The target is a TlpA family protein disulfide reductase from Duncaniella.

Target sequence: MDEHYQGKPMIVDLWNTWCGPCLSAHKEIEHSSEIPDNIVMLYISDTSSPIDQWHSLSHQIGGEQVRISSKDMQTIGELYGLNGFPSYIFINSRHDIIHKQVGFPGLHEYIRLAELIK

Starting binder sequence: EEERREEFRERFLELKQELDRIVAAKGLSDESARSRLSRLSVPLLYAILVVHSGDEERAERFLRRLREAIERERERARRRR

A model of the two together, with the target as the first chain:
């Protein structure tokens, strides 16, 4: 019962429209065909991203897109020990956090981590 | 509506405060407690996201699940297995 939303692995991607490295990483991830298709891709941005720019860029990425207050983004960062963008949380289907880090690990390592939580 | 979102935000902050008290009581250096609290973080993440979506039914469901998860951690702390 508590694991209803734990039925699928998940990758959480913290980003903002002003973050160049975030946008570059999104392009690499989006163009890859090697990422398992059962993973929930959750993209979280905050209100420091202007709404029109956020709509434009998030539309290109896909996945689940959420824009939260900057205060709540700071709370997420403090809760998970993540203090920069982009940031990632890799979560398996049992709801274990397998890996988290600040900075894009590179497409090869991203795919390896995605395979690990699949 | 904006008023409903603020009510959900207040409930979320109360639950976050409860989680922070559990973390403080167990100490952040305890790897076992940190691991268990990491698992609570996923329900908390969902609650944050649902509050911002404005979906009242979904928000209530995730907040209930978060509250239940926190109570289980409190029970474990009392029993010390």
């Amino acid at each position: 019962m508590d694991e209803h939303y734990q039925g699928k692995p998940m990758i959480v991607d913290l980003w903002n429209t002003w973050c160049g490295p975030c946008l570059s990483a999104h392009k690499e991830i989006e163009h890859s065909s090697e990422i398992p298709d059962n993973i929930v891709m959750l993209y979280i941005s905050d209100t420091s991203s202007p709404i029109d720019q956020w709509h434009s860029l998030s539309h290109q990425i896909g996945g689940e897109q959420v824009r939260i207050s900057s205060k709540d983004m700071q709370t997420i960062g403090e809760l998970y020990g993540l203090n920069g963008f982009p940031s990632y949380i890799f979560i398996n289907s049992r709801h274990d956090i397998i890996h988290k880090q600040v900075g894009f690990p590179g497409l090869h390592e991203y795919i390896r981590l995605a395979e690990l939580i699949k | 509506e904006e008023e409903r979102r603020e009510e959900f935000r207040e409930r979320f902050l109360e639950l976050k405060q409860e989680l922070d008290r559990i973390v403080a009581a167990k100490g952040l250096s305890d790897e076992s407690a940190r691991s268990r609290l990491s698992r609570l973080s996923v329900p908390l993440l969902y609650a944050i996201l649902v509050v911002h979506s404005g979906d009242e039914e979904r928000a209530e469901r995730f907040l209930r699940r978060l509250r239940e998860a926190i109570e289980r951690e409190r029970e474990r702390a009392r029993r010390r297995r």

All structures and outcomes here are computed predictions, and none has been checked by experiment.

## Trial 1: p.Tyr46Met

Problem: Should we worry that p.Tyr46Met might damage predicted binding?

Solution: Yes, binding is predicted to worsen. The mutation replaces an aromatic ring in the binder's second helix with a flexible chain. Neither version settles reliably against the target, so contacts cannot explain the difference. The starting design remains the template, the best design so far and the one that receives the next mutation.

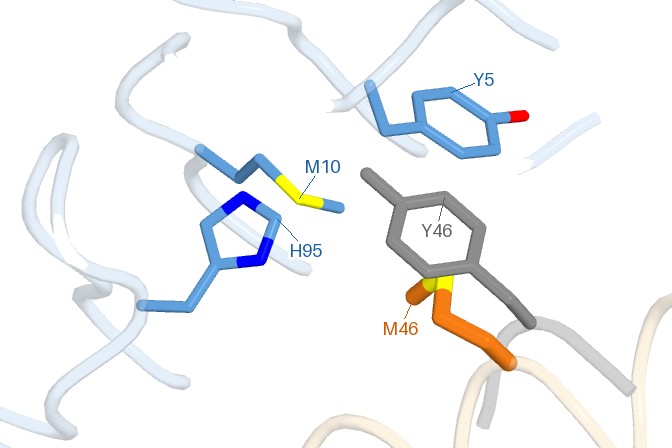
The binder's p.Tyr46Met near target Tyr5, Met10 and His95, with the old side chain gray, the new one orange and target residues blue. Dashes in these pictures mark polar contacts in a single prediction; the text goes by what most predictions agree on, which may be fewer bonds.

## Trial 2: p.Tyr46Asp

Problem: If the p.Tyr46Asp variant were made, would we expect it to lose grip on the target?

Solution: Yes, its modelled grip loosens. Aspartate is short, charged and poor at forming helices, any of which could matter here. The binder's placement is again too uncertain to tell, and Tyr46 stays.

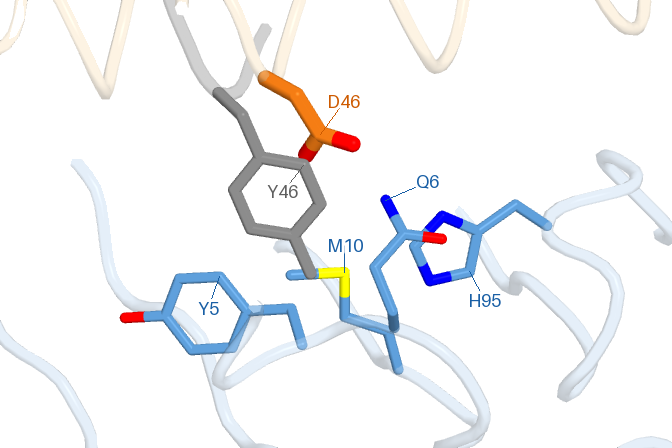
The binder's p.Tyr46Asp, with target Tyr5, Gln6, Met10 and His95.

## Trial 3: p.Phe12Asn

Problem: What is the computed verdict on p.Phe12Asn?

Solution: Unfavourable, with weaker predicted binding. A large nonpolar side chain in the binder's first helix becomes small and polar. This may remove packing that supports the helix, but there is no dependable bound arrangement to inspect, before or after. The template is unchanged.

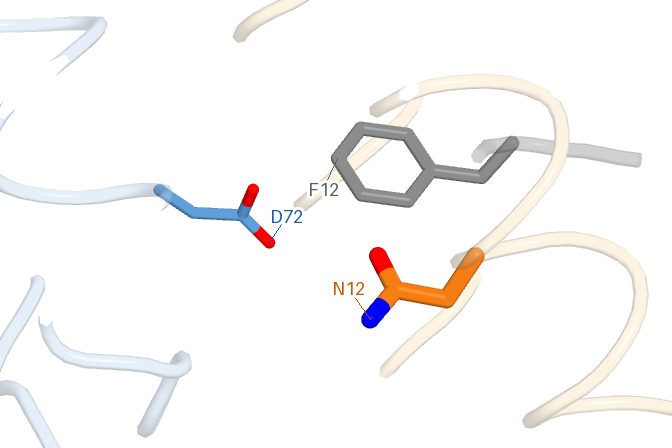
The binder's p.Phe12Asn near target Asp72, with the old binder overlaid on the new pose.

## Trial 4: p.Phe12Met

Problem: Would p.Phe12Met hurt how the binder sticks to the target in the model?

Solution: No, it is predicted to help. The binder now takes up a credible position on the target, although Met12 itself only grazes target Leu79. Unlike asparagine, methionine keeps the site nonpolar, and it is more pliable than phenylalanine, so it may let the binder's helices settle better. This variant becomes the template.

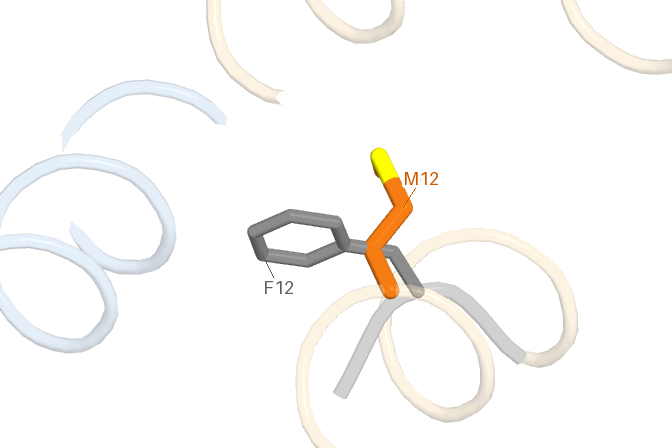
The binder's p.Phe12Met, with the old binder overlaid on the new pose and no target residue near enough to draw.

## Trial 5: p.Arg9Lys

Problem: Is there reason to fear that p.Arg9Lys might spoil predicted binding?

Solution: Yes, binding is expected to weaken. Arg9, in the binder's first helix, forms a salt bridge with target Asp72 and rests against Thr75 and the like-charged Lys71. With lysine, the binder's placement becomes uncertain. Positive charge alone is apparently insufficient, perhaps because arginine reaches farther and offers more hydrogen bonds. Arg9 is kept.

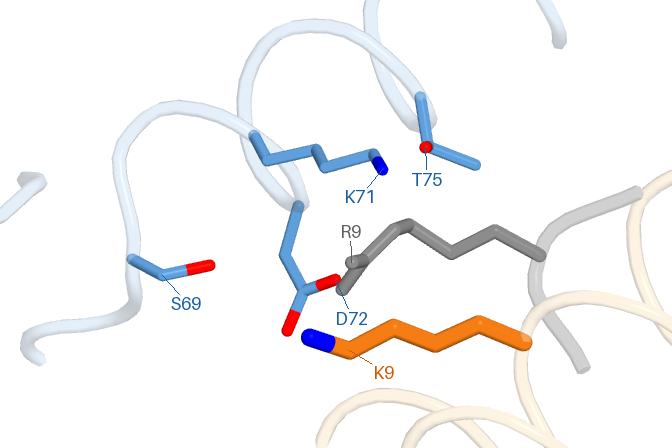
The binder's p.Arg9Lys, with target Ser69, Lys71, Asp72 and Thr75.

## Trial 6: p.Arg58Glu

Problem: Would a binder carrying p.Arg58Glu be expected to lose its hold?

Solution: Yes, its predicted hold slackens. Arg58, in the binder's third helix, makes a salt bridge with target Asp2, and the variant has no reliable docked position. Reversing the charge plausibly turns attraction into repulsion. The template keeps Arg58.

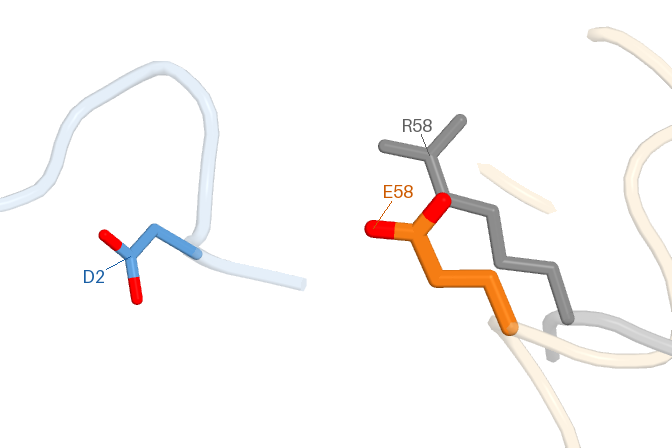
The binder's p.Arg58Glu, with target Asp2.

## Trial 7: p.Tyr46Leu

Problem: How does the model judge p.Tyr46Leu?

Solution: Unfavourably, with weaker binding predicted. In the current template, binder Tyr46 lies against target Tyr5 and Met10, whereas leucine leaves the whole arrangement in doubt. Since methionine and aspartate also fare worse, the site seems to need tyrosine's broad ring or its hydroxyl, beyond simple nonpolar bulk. Tyr46 stays.

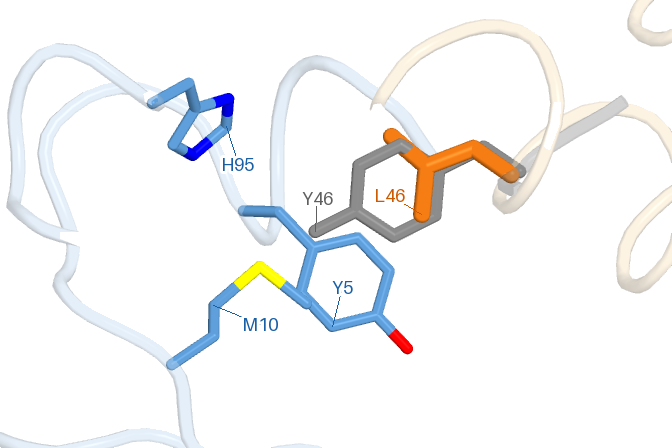
The binder's p.Tyr46Leu, with target Tyr5, Met10 and His95.

## Trial 8: p.Val42Ser

Problem: Would p.Val42Ser harm the binder's modelled attachment?

Solution: Yes, it is predicted to hurt. Val42, in the binder's second helix, nestles against Ile91 on a target strand and His95 in the following loop. With serine, the model no longer places the binder with confidence. A small polar side chain probably covers this patch poorly, and Val42 is retained.

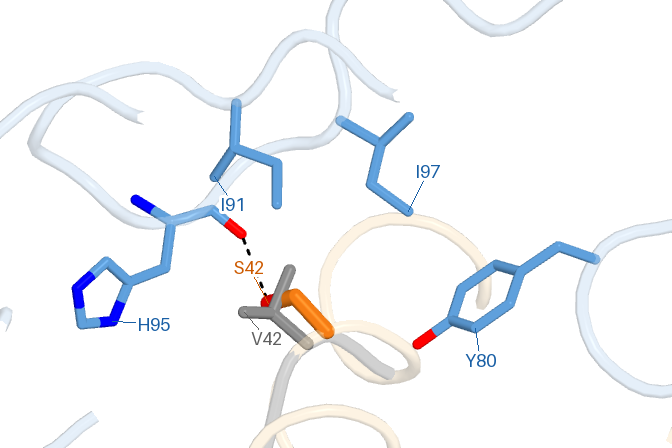
The binder's p.Val42Ser, with target Tyr80, Ile91, His95 and Ile97.

## Trial 9: p.Leu66Val

Problem: Should we be concerned that p.Leu66Val might upset predicted binding?

Solution: No, it is expected to enhance binding greatly. Neither leucine nor valine at this site in the binder's third helix makes lasting contact with the target. Elsewhere, binder Arg61 gains a salt bridge with target Asp2. The smaller side chain may adjust how the helices fit together, though the contacts do not establish a cause. This variant is the new template.

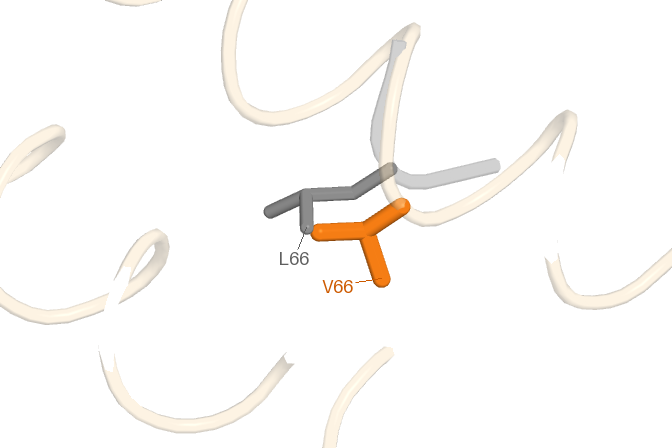
The binder's p.Leu66Val, with no target residue near enough to draw.

## Trial 10: p.Lys16Tyr

Problem: If p.Lys16Tyr were introduced, would the predicted grip loosen?

Solution: Yes, the computed grip is far weaker. Lys16, in the binder's first helix, leans on target Leu79 and hydrogen-bonds to its backbone. Tyrosine keeps the touch but loses the bond. Along the same binder helix, Glu2 loses its salt bridge with target Lys71, and Leu13 parts from target Glu78. Lysine's amino group may anchor this helix, and it stays.

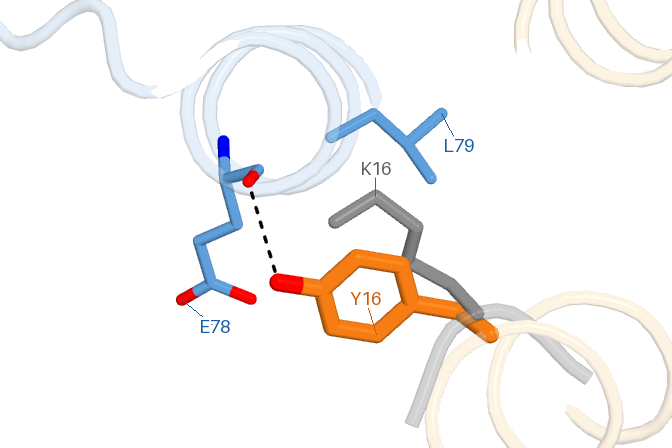
The binder's p.Lys16Tyr near target Glu78 and Leu79, with the old binder overlaid on the new pose.

## Trial 11: p.His52Trp

Problem: What verdict do the predictions give on p.His52Trp?

Solution: Strongly unfavourable, with much weaker predicted binding. His52, in the binder's second helix, hydrogen-bonds to the backbone of target Arg67 and sits against Ile68. Tryptophan keeps that bond and spreads over Arg67, Ile68 and Ser69. However, binder Tyr46 loses its hydrogen bond and packing with target His95, and binder Leu44 leaves target Leu79. The larger ring may lever the helix out of place. His52 remains.

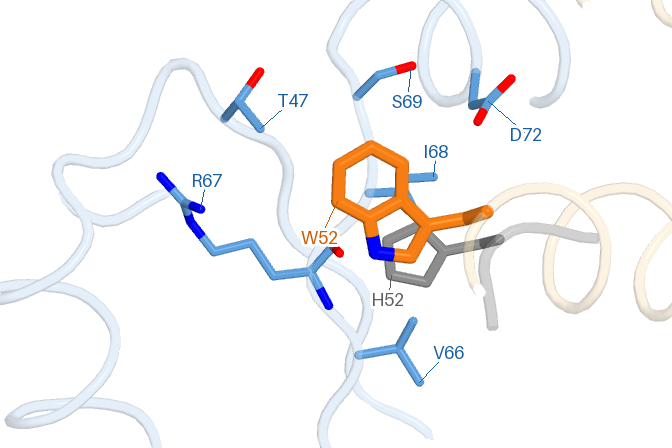
The binder's p.His52Trp, with target residues including Arg67, Ile68, Ser69 and Asp72.

## Trial 12: p.His52Ile

Problem: Would p.His52Ile impair sticking in the model?

Solution: Yes, it is predicted to hurt badly. Isoleucine touches target Ile68 and Asp72, but its side chain cannot hydrogen-bond to the Arg67 backbone. Binder Leu44 again leaves target Leu79, and binder Arg61 loses its bridge to target Asp2. Taken with tryptophan, this suggests the site needs both a hydrogen bond and a compact shape. The template keeps histidine.

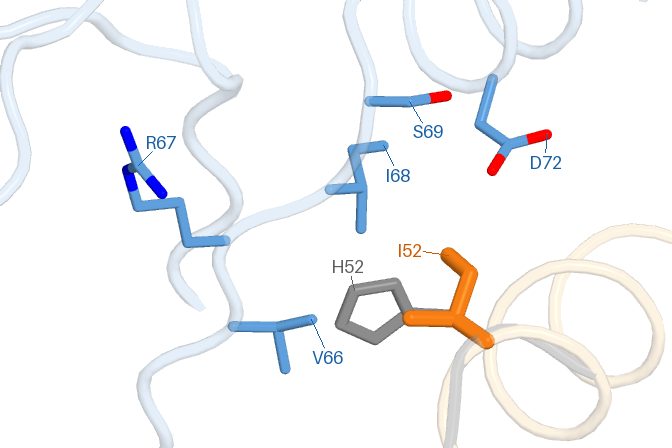
The binder's p.His52Ile, with target Val66, Arg67, Ile68, Ser69 and Asp72.

## Trial 13: p.Ile48Met

Problem: Need we worry about what p.Ile48Met does to predicted binding?

Solution: No, it seems to leave modelled binding about the same. From the binder's second helix, both side chains lie against Asp72, Thr75 and Ile76 on a target helix, so either nonpolar shape appears to fit. Binder Leu44 and Arg61 lose their respective contacts with target Leu79 and Asp2, which suggests those losses alone cost little. With no clear gain, Ile48 stays.

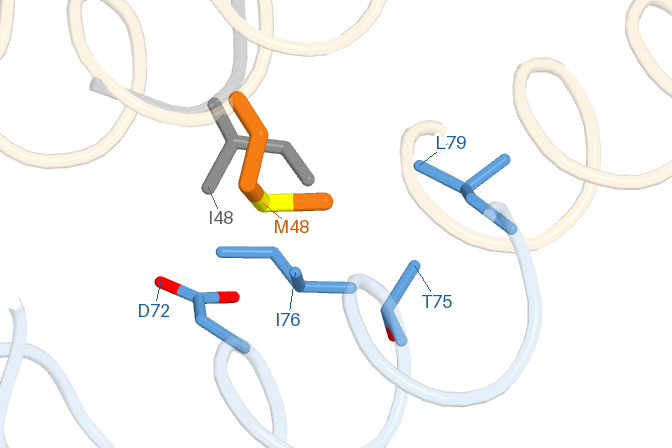
The binder's p.Ile48Met, with target Asp72, Thr75, Ile76 and Leu79.

## Trial 14: p.Arg9Gly

Problem: Would the p.Arg9Gly variant be expected to lose grip on the target?

Solution: Yes, its predicted grip loosens sharply. Glycine gives up the salt bridge to target Asp72 and the packing against Lys71, and only brushes Asp72 and Thr75. Binder Glu2, Leu13 and Arg61 also lose contacts with target Lys71, Leu79 and Asp2, respectively. Glycine may additionally destabilise the helix. As lysine also falls short, arginine's particular reach and bonding seem important, and Arg9 remains.

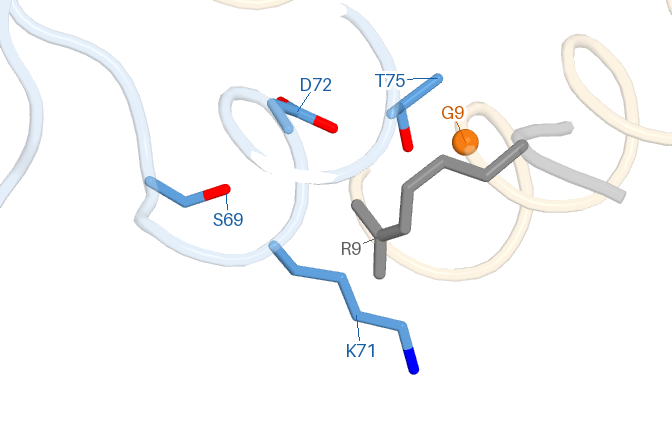
The binder's p.Arg9Gly, with target Ser69, Lys71, Asp72 and Thr75.

## Trial 15: p.Phe62Asn

Problem: What is the model's verdict on p.Phe62Asn?

Solution: Very unfavourable, with far weaker binding expected. Phe62, in the binder's third helix, rests against target Asp2, which asparagine scarcely reaches. Binder His52 gains packing with target Arg67, but binder Tyr46 loses its hydrogen bond to target His95, and the Arg61 bridge to target Asp2 breaks. These scattered changes suggest that the ring helps support the binder's shape. Phe62 is kept.

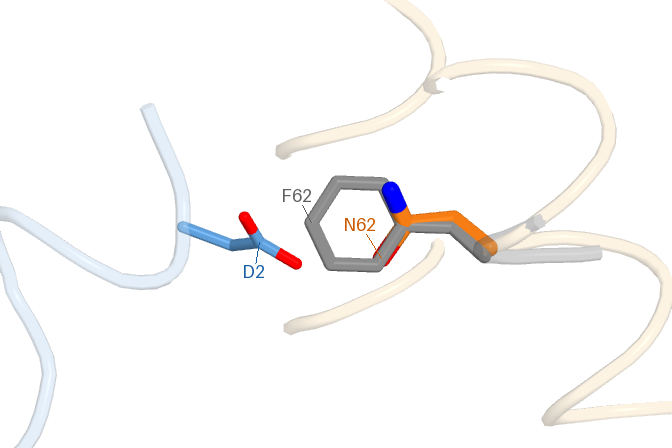
The binder's p.Phe62Asn, with target Asp2.

## Trial 16: p.Arg65Tyr

Problem: Would p.Arg65Tyr hurt the way the modelled binder sticks?

Solution: No, it should help, according to the prediction. Neither residue at this site in the binder's third helix keeps a steady contact with the target, and binder Arg61 even loses its salt bridge with target Asp2. The contacts do not explain the gain, which might come from packing within the binder. This variant becomes the template.

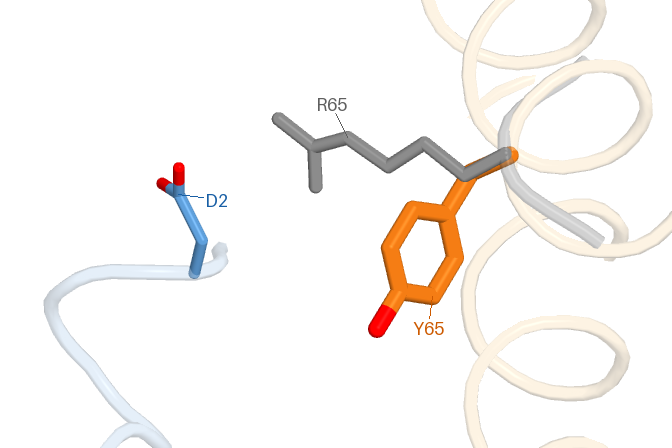
The binder's p.Arg65Tyr, with target Asp2.

## Trial 17: p.Lys16Gln

Problem: Should we fear for predicted binding with p.Lys16Gln?

Solution: Yes, binding is predicted to worsen greatly. Glutamine still touches target Leu79 but lacks lysine's hydrogen bond to its backbone, and binder Leu13 slips off Leu79. Binder Arg5 gains a salt bridge with target Asp72, and binder Ser41 meets target Tyr80, without making up the loss. Tyrosine and glutamine both forfeit the same bond, pointing to lysine's long, charged side chain as the best fit. Lys16 stays.

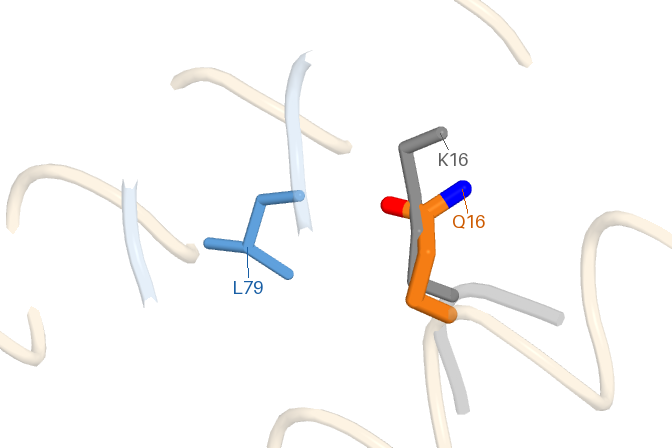
The binder's p.Lys16Gln, with target Leu79.

## Trial 18: p.Val42Ser

Problem: If p.Val42Ser were made in the current template, would the predicted grip loosen?

Solution: Yes, the modelled grip weakens greatly. This time serine can be seen touching target His95 and hydrogen-bonding to its backbone. Yet valine's contact with target Ile91 is gone, and binder Arg39 no longer lies against His95. The new bond apparently cannot replace nonpolar packing, in keeping with the earlier serine trial. Val42 is retained.

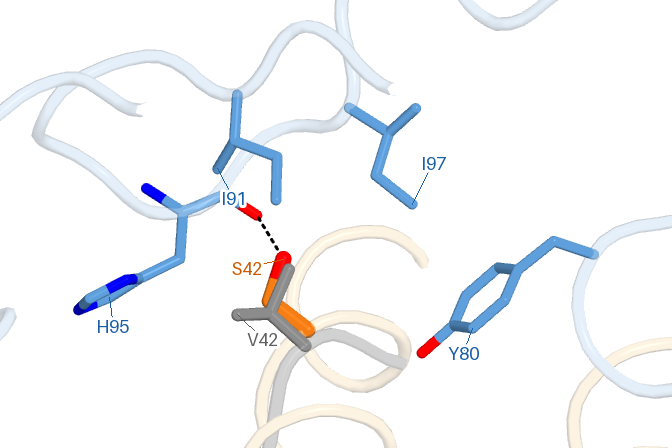
The binder's p.Val42Ser, with target Tyr80, Ile91, His95 and Ile97.

## What this target wants from a binder

The best design carries p.Phe12Met, p.Arg65Tyr and p.Leu66Val. It has a confidently modelled interface and is predicted to bind far better than the starting design.

Final binder sequence: EEERREEFRERMLELKQELDRIVAAKGLSDESARSRLSRLSVPLLYAILVVHSGDEERAERFLRYVREAIERERERARRRR

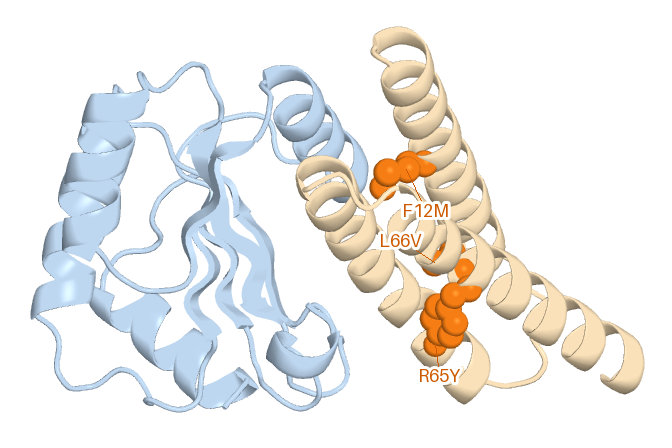
The whole final complex, with the target pale blue, the binder pale orange and side chains that differ from the start as orange spheres.

The predictions favour nonpolar cover for the target helix bearing Thr75, Ile76, Leu79 and Tyr80. Binder Leu13, Leu44, Leu45 and Ile48 supply it, with methionine tolerated at 48, while the backbone at binder Ser41 and Leu45 hydrogen-bonds to Tyr80. Alongside, they favour nonpolar valine at binder position 42 against target Ile91 and His95, and tyrosine at 46 to meet target Tyr5 and hydrogen-bond to His95.

Among polar binder residues, they favour Arg9 for target Asp72, Arg58 for target Asp2, Lys16 for the target's Leu79 backbone and a compact His52 for its Arg67 backbone. Binder Glu2 and Arg39 add salt bridges to target Lys71 and Asp96, although neither is varied here.

The predictions argue against shortening Arg9, replacing Lys16 with a neutral residue, reversing the charge at 58, enlarging His52 or removing its hydrogen bond, dropping the ring at 46, and putting small polar residues at 12, 42 or 62. They also favour attention to binder positions with little or no target contact, since Met12, Tyr65 and Val66 each improve predicted binding from such sites.